User: A proline sits in a helix of this I78 family peptidase inhibitor from Pseudomonadaceae, and my antibody Fv is modelled against it. What surrounds it?

Target: MSKPRCVVLLFVALFLAGCQWDPAATEAAGNMCDSQHVQHLLGRIATPQLLEQARELAGAQSARLLRPDQVVTLEHDSRRLNVHTDKDLKIQRLTCG

Starting Fv: VH: QVQLQESGPGLVKPSETLSLTCTVSGFSSSTLYIHWVRQAPGKGLEWLGVIDSEGRAYYNTPFTSRLTISVDTSKNQFSLKLSSVTAADTAVYYCARMFNSALDHWGQGTLVTVSS VL: EIVLTQSPDFQSVTPKEKVTITCRASQSVDILLHWYQQKPDQSPKLLIKHASTLQSGIPSRFSGSGSGTDFTLTINSLEAEDAATYYCQQTYNLITTFGQGTKLEIK

In silico complex, binder last:
Amino acid sequence: MSKPRCVVLLFVALFLAGCQWDPAATEAAGNMCDSQHVQHLLGRIATPQLLEQARELAGAQSARLLRPDQVVTLEHDSRRLNVHTDKDLKIQRLTCG
Amino acid sequence: QVQLQESGPGLVKPSETLSLTCTVSGFSSSTLYIHWVRQAPGKGLEWLGVIDSEGRAYYNTPFTSRLTISVDTSKNQFSLKLSSVTAADTAVYYCARMFNSALDHWGQGTLVTVSS
Amino acid sequence: EIVLTQSPDFQSVTPKEKVTITCRASQSVDILLHWYQQKPDQSPKLLIKHASTLQSGIPSRFSGSGSGTDFTLTINSLEAEDAATYYCQQTYNLITTFGQGTKLEIK
Repeated sequence: MSKPRCVVLLFVALFLAGCQWDPAATEAAGNMCDSQHVQHLLGRIATPQLLEQARELAGAQSARLLRPDQVVTLEHDSRRLNVHTDKDLKIQRLTCG
Repeated sequence: QVQLQESGPGLVKPSETLSLTCTVSGFSSSTLYIHWVRQAPGKGLEWLGVIDSEGRAYYNTPFTSRLTISVDTSKNQFSLKLSSVTAADTAVYYCARMFNSALDHWGQGTLVTVSS
Repeated sequence: EIVLTQSPDFQSVTPKEKVTITCRASQSVDILLHWYQQKPDQSPKLLIKHASTLQSGIPSRFSGSGSGTDFTLTINSLEAEDAATYYCQQTYNLITTFGQGTKLEIK
């Protein structure tokens, strides 16, 4: 009778559980936002398709649309693309943060 | 893994409003965009519109007067309402997630028949 | 509106052959063109994104090429399971559109 299996199974299960993380978090951990790749989008209208294109080209985990009158938190996220627009959704500035 | 499921009544009478729900589970950390696409029996795919998780919706031109797409962010539930339906609105209705500019996850689809 | 025209509408093909499907856009869509496979009674499945990038889990016999207005989906050494309808989609504009579809049947 092998008692070590109970200890090994618990250790392996804890190790496997510790190695199993959220796939979305793993993808996000590898993403670095680089807004240099999206500067050609200045002046375009920030549609959902364009925002997703911008996110992908910048290598970002997420993108947010920031209008002039929008109140947002000041927290920094180095994997987030900020798409700053005027009131007509025309892209004025693209930054990471 | 993101999963999508459409639900709603399979039969709707002419002139009434078609109402569907898309439930999204397995949330990703990326921005969530949900598209609605329909397919009439034996026909091709027709894009209806898109919505983001903040509730901004955009519609295909023929549907701007009849279509409303909305979201309940607390439940990750997306709704479609199409008013004044006719037999031409009989179709399988899909919701799909956009990621990297393409629709990479689709619901199973739900058939809606418009009939008296 | 950007119109996508696929060719051919239908094709009956022999297993192991190479199949080519084209999609022509009425104006440039850059590389923002995607290909989907739809088997009978199933939802569409993404095959190729951005004209040429193979989606994870899709067999390497599928490939895509093109940019601007002319795009091609290629299936090398066709298999019986590839019997389906294939759609191109552009996401260049807000109003995204699909091609009319190409139905492949296996002899």

Model: That is Pro48, packed against H:Tyr33, H:Val50, H:Tyr58 and H:Met98. H: and L: mark the binder's heavy and light chains, target residues have no prefix, and numbering is sequential along each chain. Further along the helix, H:Asn100 meets Glu52, Arg55 and Glu56, while CDR-H1 reaches Gln61 and the adjoining strand. All structures and binding changes here come from computation, with nothing measured at the bench. Each candidate is compared with the parent sequence, the best design up to that point.

User: Is the candidate with H:Thr31→Asn and L:Leu94→Asp predicted to bind more strongly?

Model: Yes, far more strongly in the prediction, and it becomes the parent sequence. In CDR-H1, H:Asn31 keeps threonine's hydrogen bond to the Ala63 backbone and adds packing against Ser62 and Ala63. In CDR-L3, leucine lies against Thr47 and makes a backbone hydrogen bond with Gln49; aspartate keeps the packing and bonds to Thr47 instead, a plausible match for its hydroxyl. Bonds also appear from H:Ser30 to Gln61 and L:Thr91 to Gln53. Neither mutation can be credited alone.

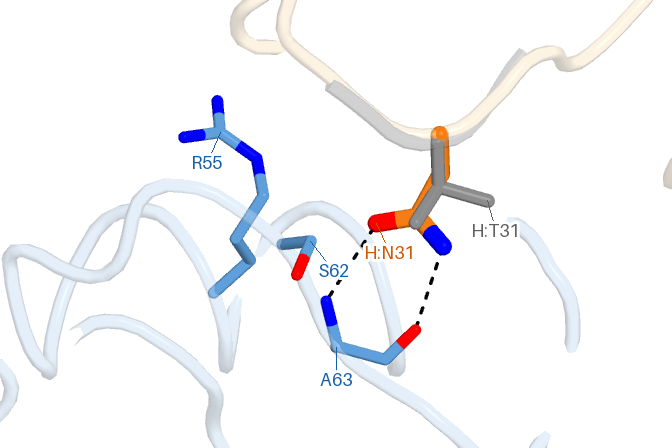
H:Thr31→Asn beside Arg55, Ser62 and Ala63, with the old side chain gray, the new one orange and target residues blue. These views use one predicted model apiece and draw its polar contacts as dashes; the text follows the consensus of the predictions, so the two can differ.

User: Does H:His35→Leu with H:Arg56→Tyr make a better binder?

Model: No, a far poorer one is predicted. In the parent sequence, H:His35 grazes Gln49, and H:Arg56 in CDR-H2 rests on Leu65 near the like-charged Arg67. The candidate cannot be placed reliably, so contacts offer no explanation.

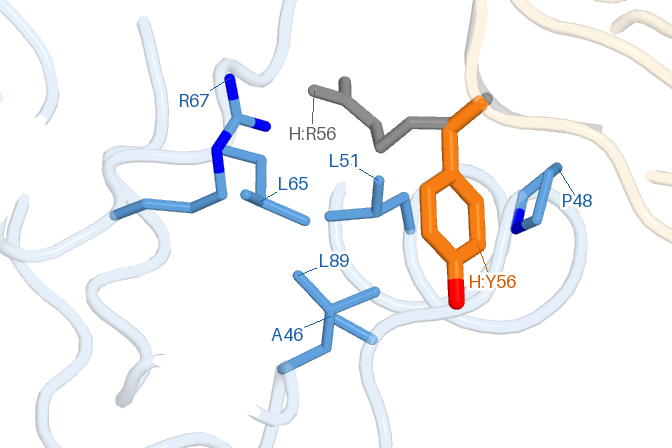
H:Arg56→Tyr, overlaid near Pro48, Leu65, Arg67 and Leu89.

User: Is H:Phe99→Leu with L:Asp94→Asn likely to gain or lose affinity?

Model: It is expected to lose a great deal. The CDR-H3 phenylalanine lies against Arg55, which leucine hardly reaches. L:Asn94 preserves the Thr47 contacts without the charge, and H:Ser30 loses its Gln61 bond. The missing ring or the missing charge could be responsible.

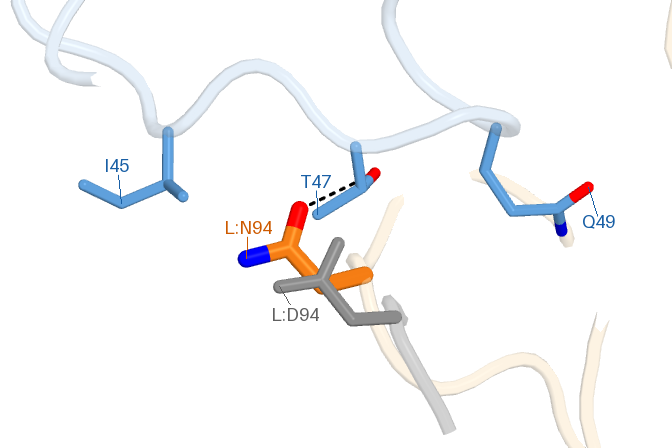
L:Asp94→Asn beside Ile45, Thr47 and Gln49.

User: Would H:Asn31→Gln with L:Tyr92→Ile bind more strongly?

Model: No, predicted binding is much weaker. Glutamine retains the Ser62 and Ala63 contacts, and L:92 in CDR-L3 only brushes the target either way. Apart from the lost bond between H:Ser30 and Gln61, little explains such a drop.

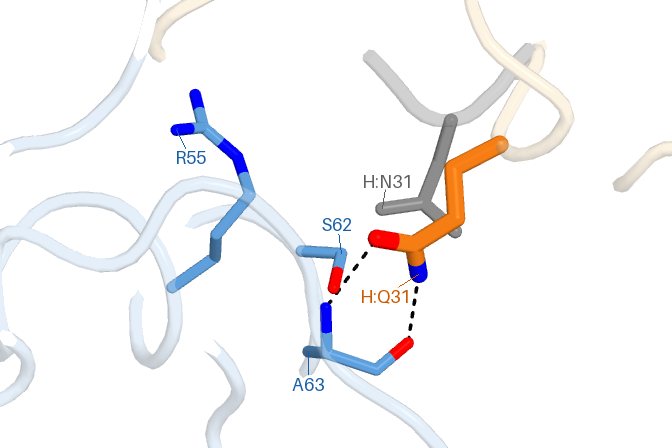
H:Asn31→Gln beside Arg55, Ser62 and Ala63.

User: Is H:Ser29→Leu with H:Tyr33→Phe better than the parent sequence?

Model: No, this CDR-H1 pair is computed to be far poorer. Leucine gives up serine's faint touch on Gln61, and neighbouring H:Ser30 loses its bond there. Phenylalanine covers Pro48 and Glu52 as tyrosine does, so the cost may lie in the absent hydroxyl or a disturbed loop.

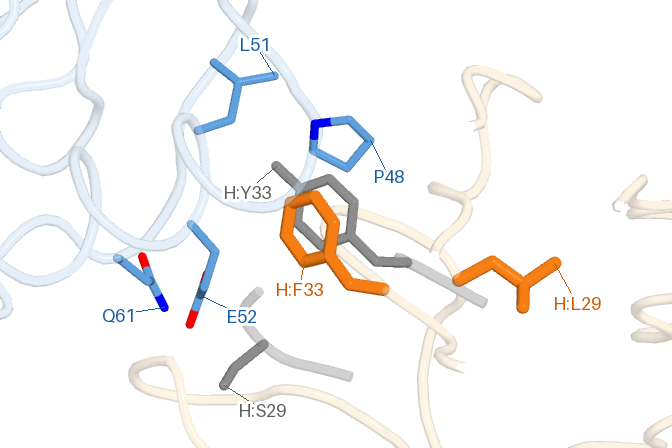
H:Tyr33→Phe and H:Ser29→Leu with Pro48, Leu51, Glu52 and Gln61.

User: Which way should affinity move with H:Phe99→Arg and L:Tyr92→Thr?

Model: Down, according to the prediction. Arginine still packs against Arg55 and adds a hydrogen bond to the Gln61 backbone, but brings two positive charges together, probably unfavorably. L:Thr92 stays marginal. The pose shifts, with H:Ser30 losing its Gln61 bond and H:Tyr33 its Glu52 packing.

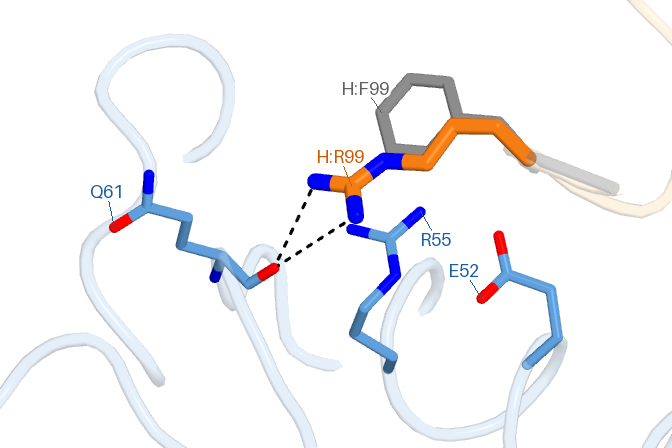
H:Phe99→Arg among Glu52, Arg55 and Gln61.

User: Does H:Ser30→Gly with H:Tyr33→Arg strengthen binding?

Model: No, modelled binding is far weaker, and no dependable arrangement emerges. The mutations remove the serine bonded to Gln61's backbone and the ring over Pro48 and Glu52. Aromatic rings generally suit proline, though the cause here remains uncertain.

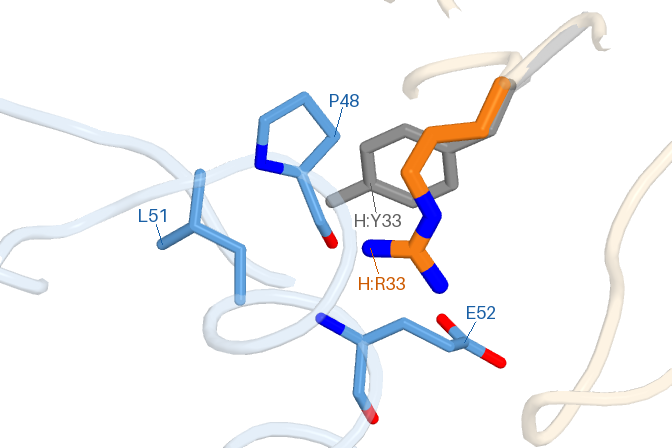
H:Tyr33→Arg, overlaid beside Pro48, Leu51 and Glu52.

User: Is the candidate with H:Ser101→Arg and L:Asp94→Arg a better binder?

Model: No, it is predicted to be much poorer. H:Ser101 in CDR-H3 skims Glu52, Gln53 and Glu56, while L:Asp94 bonds to Thr47. Arginines may be too bulky here despite the nearby glutamates, but without a trustworthy pose that is conjecture.

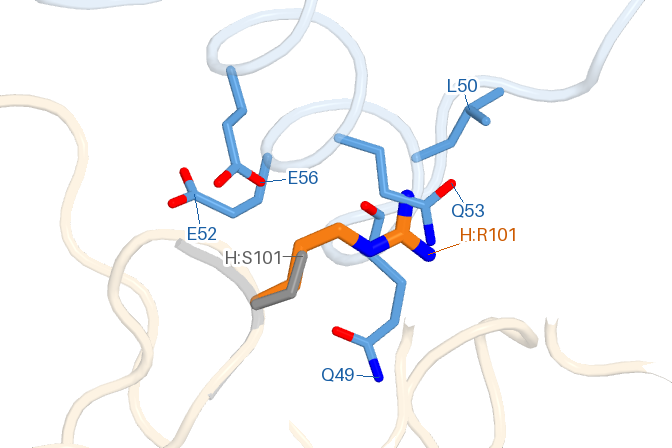
H:Ser101→Arg, overlaid near Glu52, Gln53 and Glu56.

User: Assess whether H:Ser30→Leu with L:Leu32→Asn gains or loses affinity.

Model: A loss is expected. Leucine's side chain cannot replace serine's hydrogen bond to Gln61, and the CDR-L1 asparagine gives up a light touch on Gln53. Neither new residue holds a lasting contact.

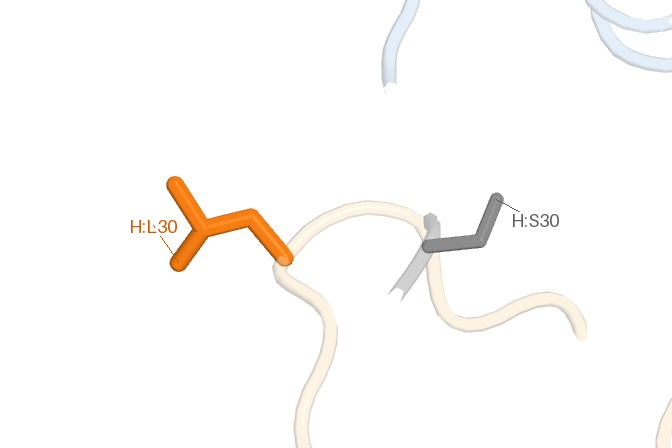
H:Ser30→Leu, with no target residue near enough to draw.

User: Is H:Tyr58→Ser with L:His50→Arg stronger than the parent sequence?

Model: No, it is computed to be weaker. In CDR-L2, arginine turns histidine's hydrogen bond with Glu56 into a salt bridge, and H:Ser101 also bonds to Glu56. However, the CDR-H2 serine lacks tyrosine's packing against Thr47, and H:Ser30 loses its Gln61 bond. Those losses may outweigh the charge pairing.

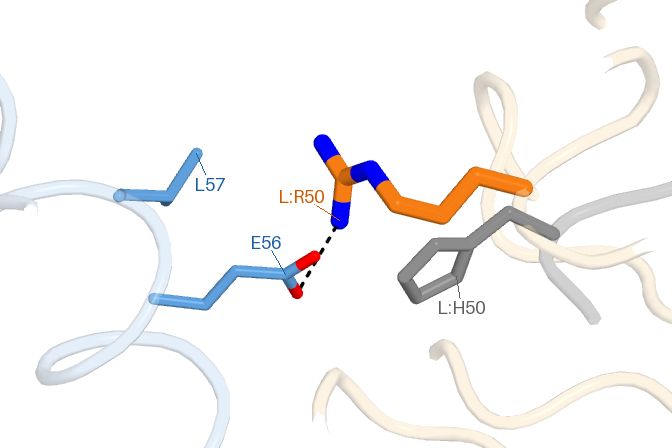
L:His50→Arg beside Glu56 and Leu57.

User: Do L:Asn93→Asp and L:Ile95→Pro give a better binder?

Model: Yes, a better one is predicted, and both mutations enter the parent sequence. Where asparagine merely grazes Gln49, L:Asp93 makes a backbone hydrogen bond to it and a salt bridge with Arg44. L:95 has no stable target contact before or after, but proline might stiffen CDR-L3. L:Thr91 also engages Gln49, and H:Ser101 bonds to Glu56. The two mutations' contributions cannot be separated.

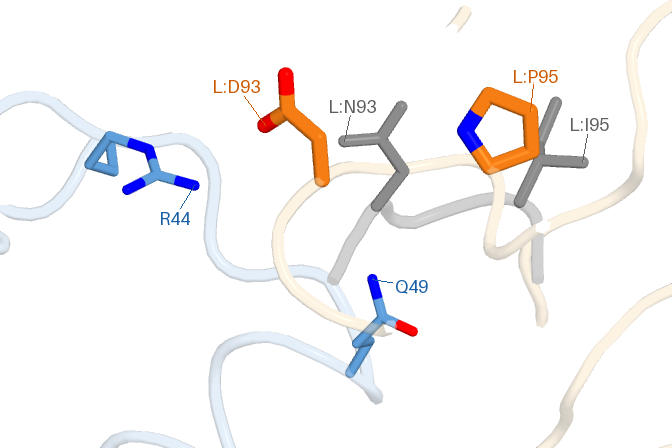
L:Asn93→Asp and L:Ile95→Pro with Arg44 and Gln49.

User: Would H:Ser30→Arg with H:Val50→Ala gain or lose affinity?

Model: It is expected to lose heavily, and its placement is unresolved. H:Ser30 now only brushes Gln61, while H:Val50 in CDR-H2 sits against Pro48. Alanine could leave a gap there, or arginine could crowd CDR-H1.

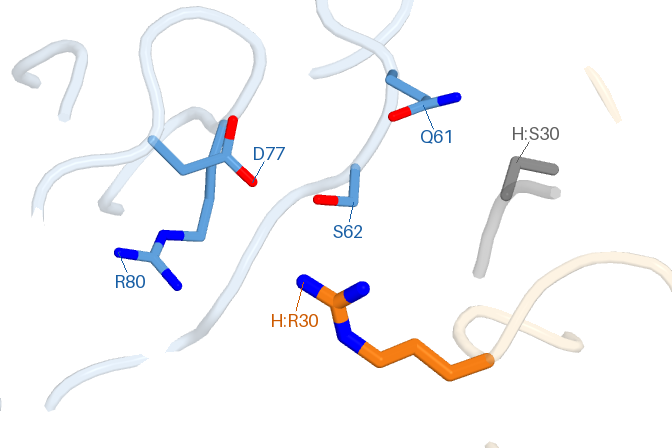
H:Ser30→Arg, overlaid near Gln61, Ser62, Asp77 and Arg80.

User: Is H:Tyr58→Asn with H:Ser101→Asn a stronger binder?

Model: No, far weaker in the prediction. It replaces a ring lying against Thr47 and a small hydroxyl bonded to Glu56. Either might matter, but the pose is too uncertain to show what the asparagines do.

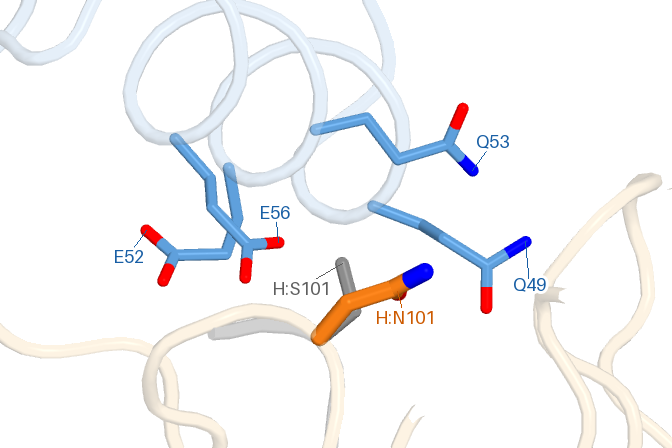
H:Ser101→Asn, overlaid beside Gln49, Glu52, Gln53 and Glu56.

User: Does H:Asn31→Val with H:Asn100→His improve on the parent sequence?

Model: No, it is modelled as a much poorer binder. Valine loses the Ser62 packing and Ala63 bond. In CDR-H3, histidine keeps the backbone bond to Glu52 but trades the Arg55 hydrogen bond for one to Glu56. L:Thr91 also stops packing against Gln49. The asparagines' short amides may fit these polar partners better.

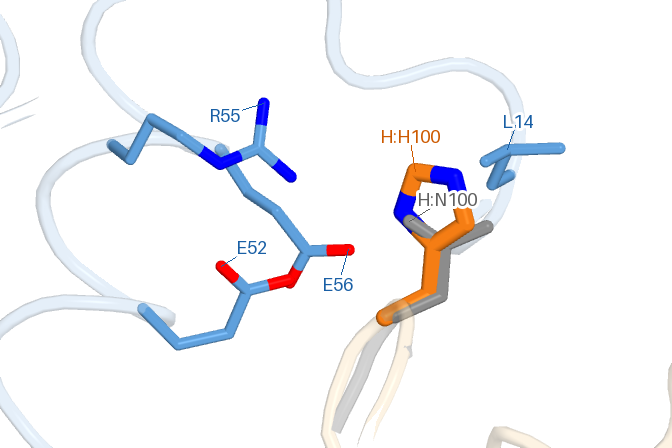
H:Asn100→His with Glu52, Arg55 and Glu56.

User: Is affinity likely to rise or fall with H:Ser30→Gly and L:Asp94→Leu?

Model: It is predicted to fall. Glycine skims Gln61 just as serine does. Leucine keeps aspartate's packing against Thr47 and Gln49 but loses the hydrogen bonds, and the backbone bonds from L:Thr91 and L:Asp93 to Gln49 disappear too. This suggests aspartate supports a polar network, although glycine may share the blame.

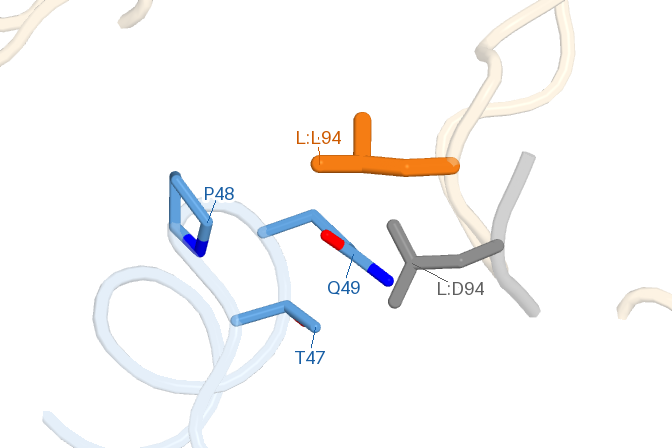
L:Asp94→Leu beside Thr47, Pro48 and Gln49.

User: Does H:Ser29→Gly with H:Arg56→Leu bind more strongly?

Model: Yes, predicted binding is stronger, and this becomes the parent sequence. Arginine lies against Leu65, close to positive Arg67; H:Leu56 instead nestles against Thr47, Pro48 and Leu89. H:Tyr33 gains Leu51, while L:Thr91 loses its Gln49 packing and H:Gly29 drops serine's faint Gln61 contact. Nonpolar packing and relief of repulsion are plausible reasons, though glycine's flexibility could contribute.

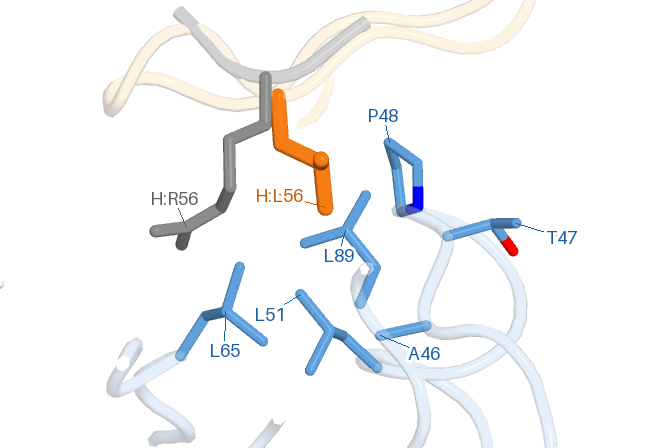
H:Arg56→Leu among Thr47, Pro48, Leu51, Leu65 and Leu89.

User: Is H:Asn31→Trp with H:Met98→Ala the better binder?

Model: No, it is computed to be poorer. Tryptophan packs against and bonds to Ser62 but forfeits the Ala63 backbone bond, while alanine in CDR-H3 loses methionine's contact with Glu52. H:Phe99 gains packing against Arg55, apparently too little compensation, as H:Leu56 also loses Leu89 and L:Asp94 its Gln49 packing.

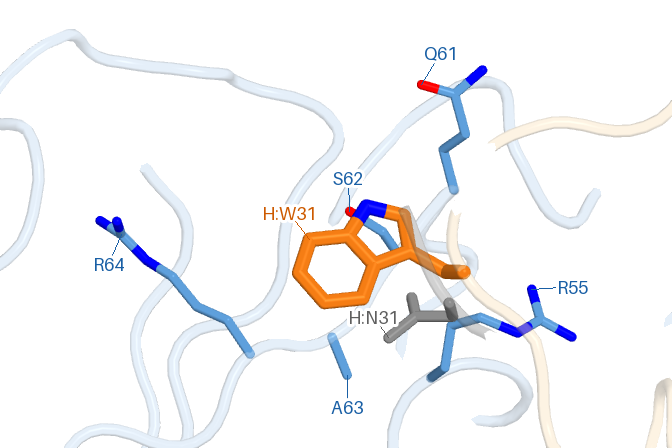
H:Asn31→Trp beside Arg55, Gln61, Ser62 and Ala63.

User: Which design ranks highest overall, and what does this target want?

Model: The best carries H:Ser29→Gly, H:Thr31→Asn, H:Arg56→Leu, L:Asn93→Asp, L:Leu94→Asp and L:Ile95→Pro. It is predicted to bind far better than the starting Fv, with a confidently modelled interface.

Its sequence: VH: QVQLQESGPGLVKPSETLSLTCTVSGFSGSNLYIHWVRQAPGKGLEWLGVIDSEGLAYYNTPFTSRLTISVDTSKNQFSLKLSSVTAADTAVYYCARMFNSALDHWGQGTLVTVSS VL: EIVLTQSPDFQSVTPKEKVTITCRASQSVDILLHWYQQKPDQSPKLLIKHASTLQSGIPSRFSGSGSGTDFTLTINSLEAEDAATYYCQQTYDDPTTFGQGTKLEIK

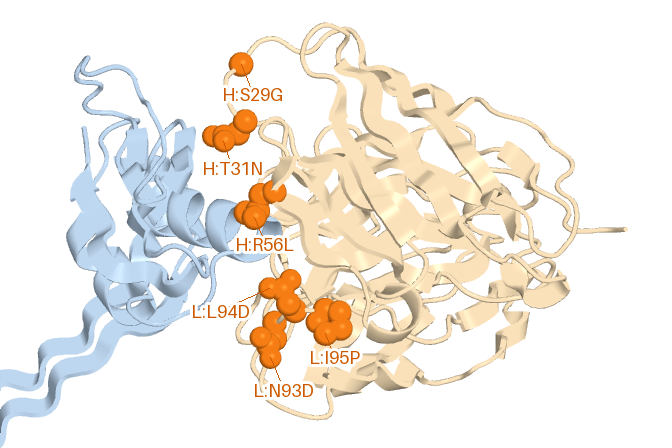
The whole complex, with the target pale blue, the binder pale orange and side chains differing from the start as orange spheres.

Around Thr47, Pro48, Leu51 and Leu89, the predictions favor aromatic and aliphatic cover from H:Tyr33, H:Val50, H:Leu56 and H:Tyr58, with H:Met98 against nearby Glu52.

Elsewhere they favor compact polar groups. H:Asn31 bonds to the strand backbone at Ala63, H:Asn100 engages Glu52 and Arg55, and H:Ser101 and L:His50 bond to Glu56. An acidic CDR-L3 suits the Thr47 and Gln49 region, with L:Asp94 bonding to both and the backbones of L:Thr91 and L:Asp93 holding Gln49.

Because mutations come in pairs, individual preferences remain inferences. The predictions nevertheless argue against shrinking the packing residues, replacing H:Phe99, enlarging the small polar side chains or making them nonpolar, and placing positive charge beside Arg55 or Arg67.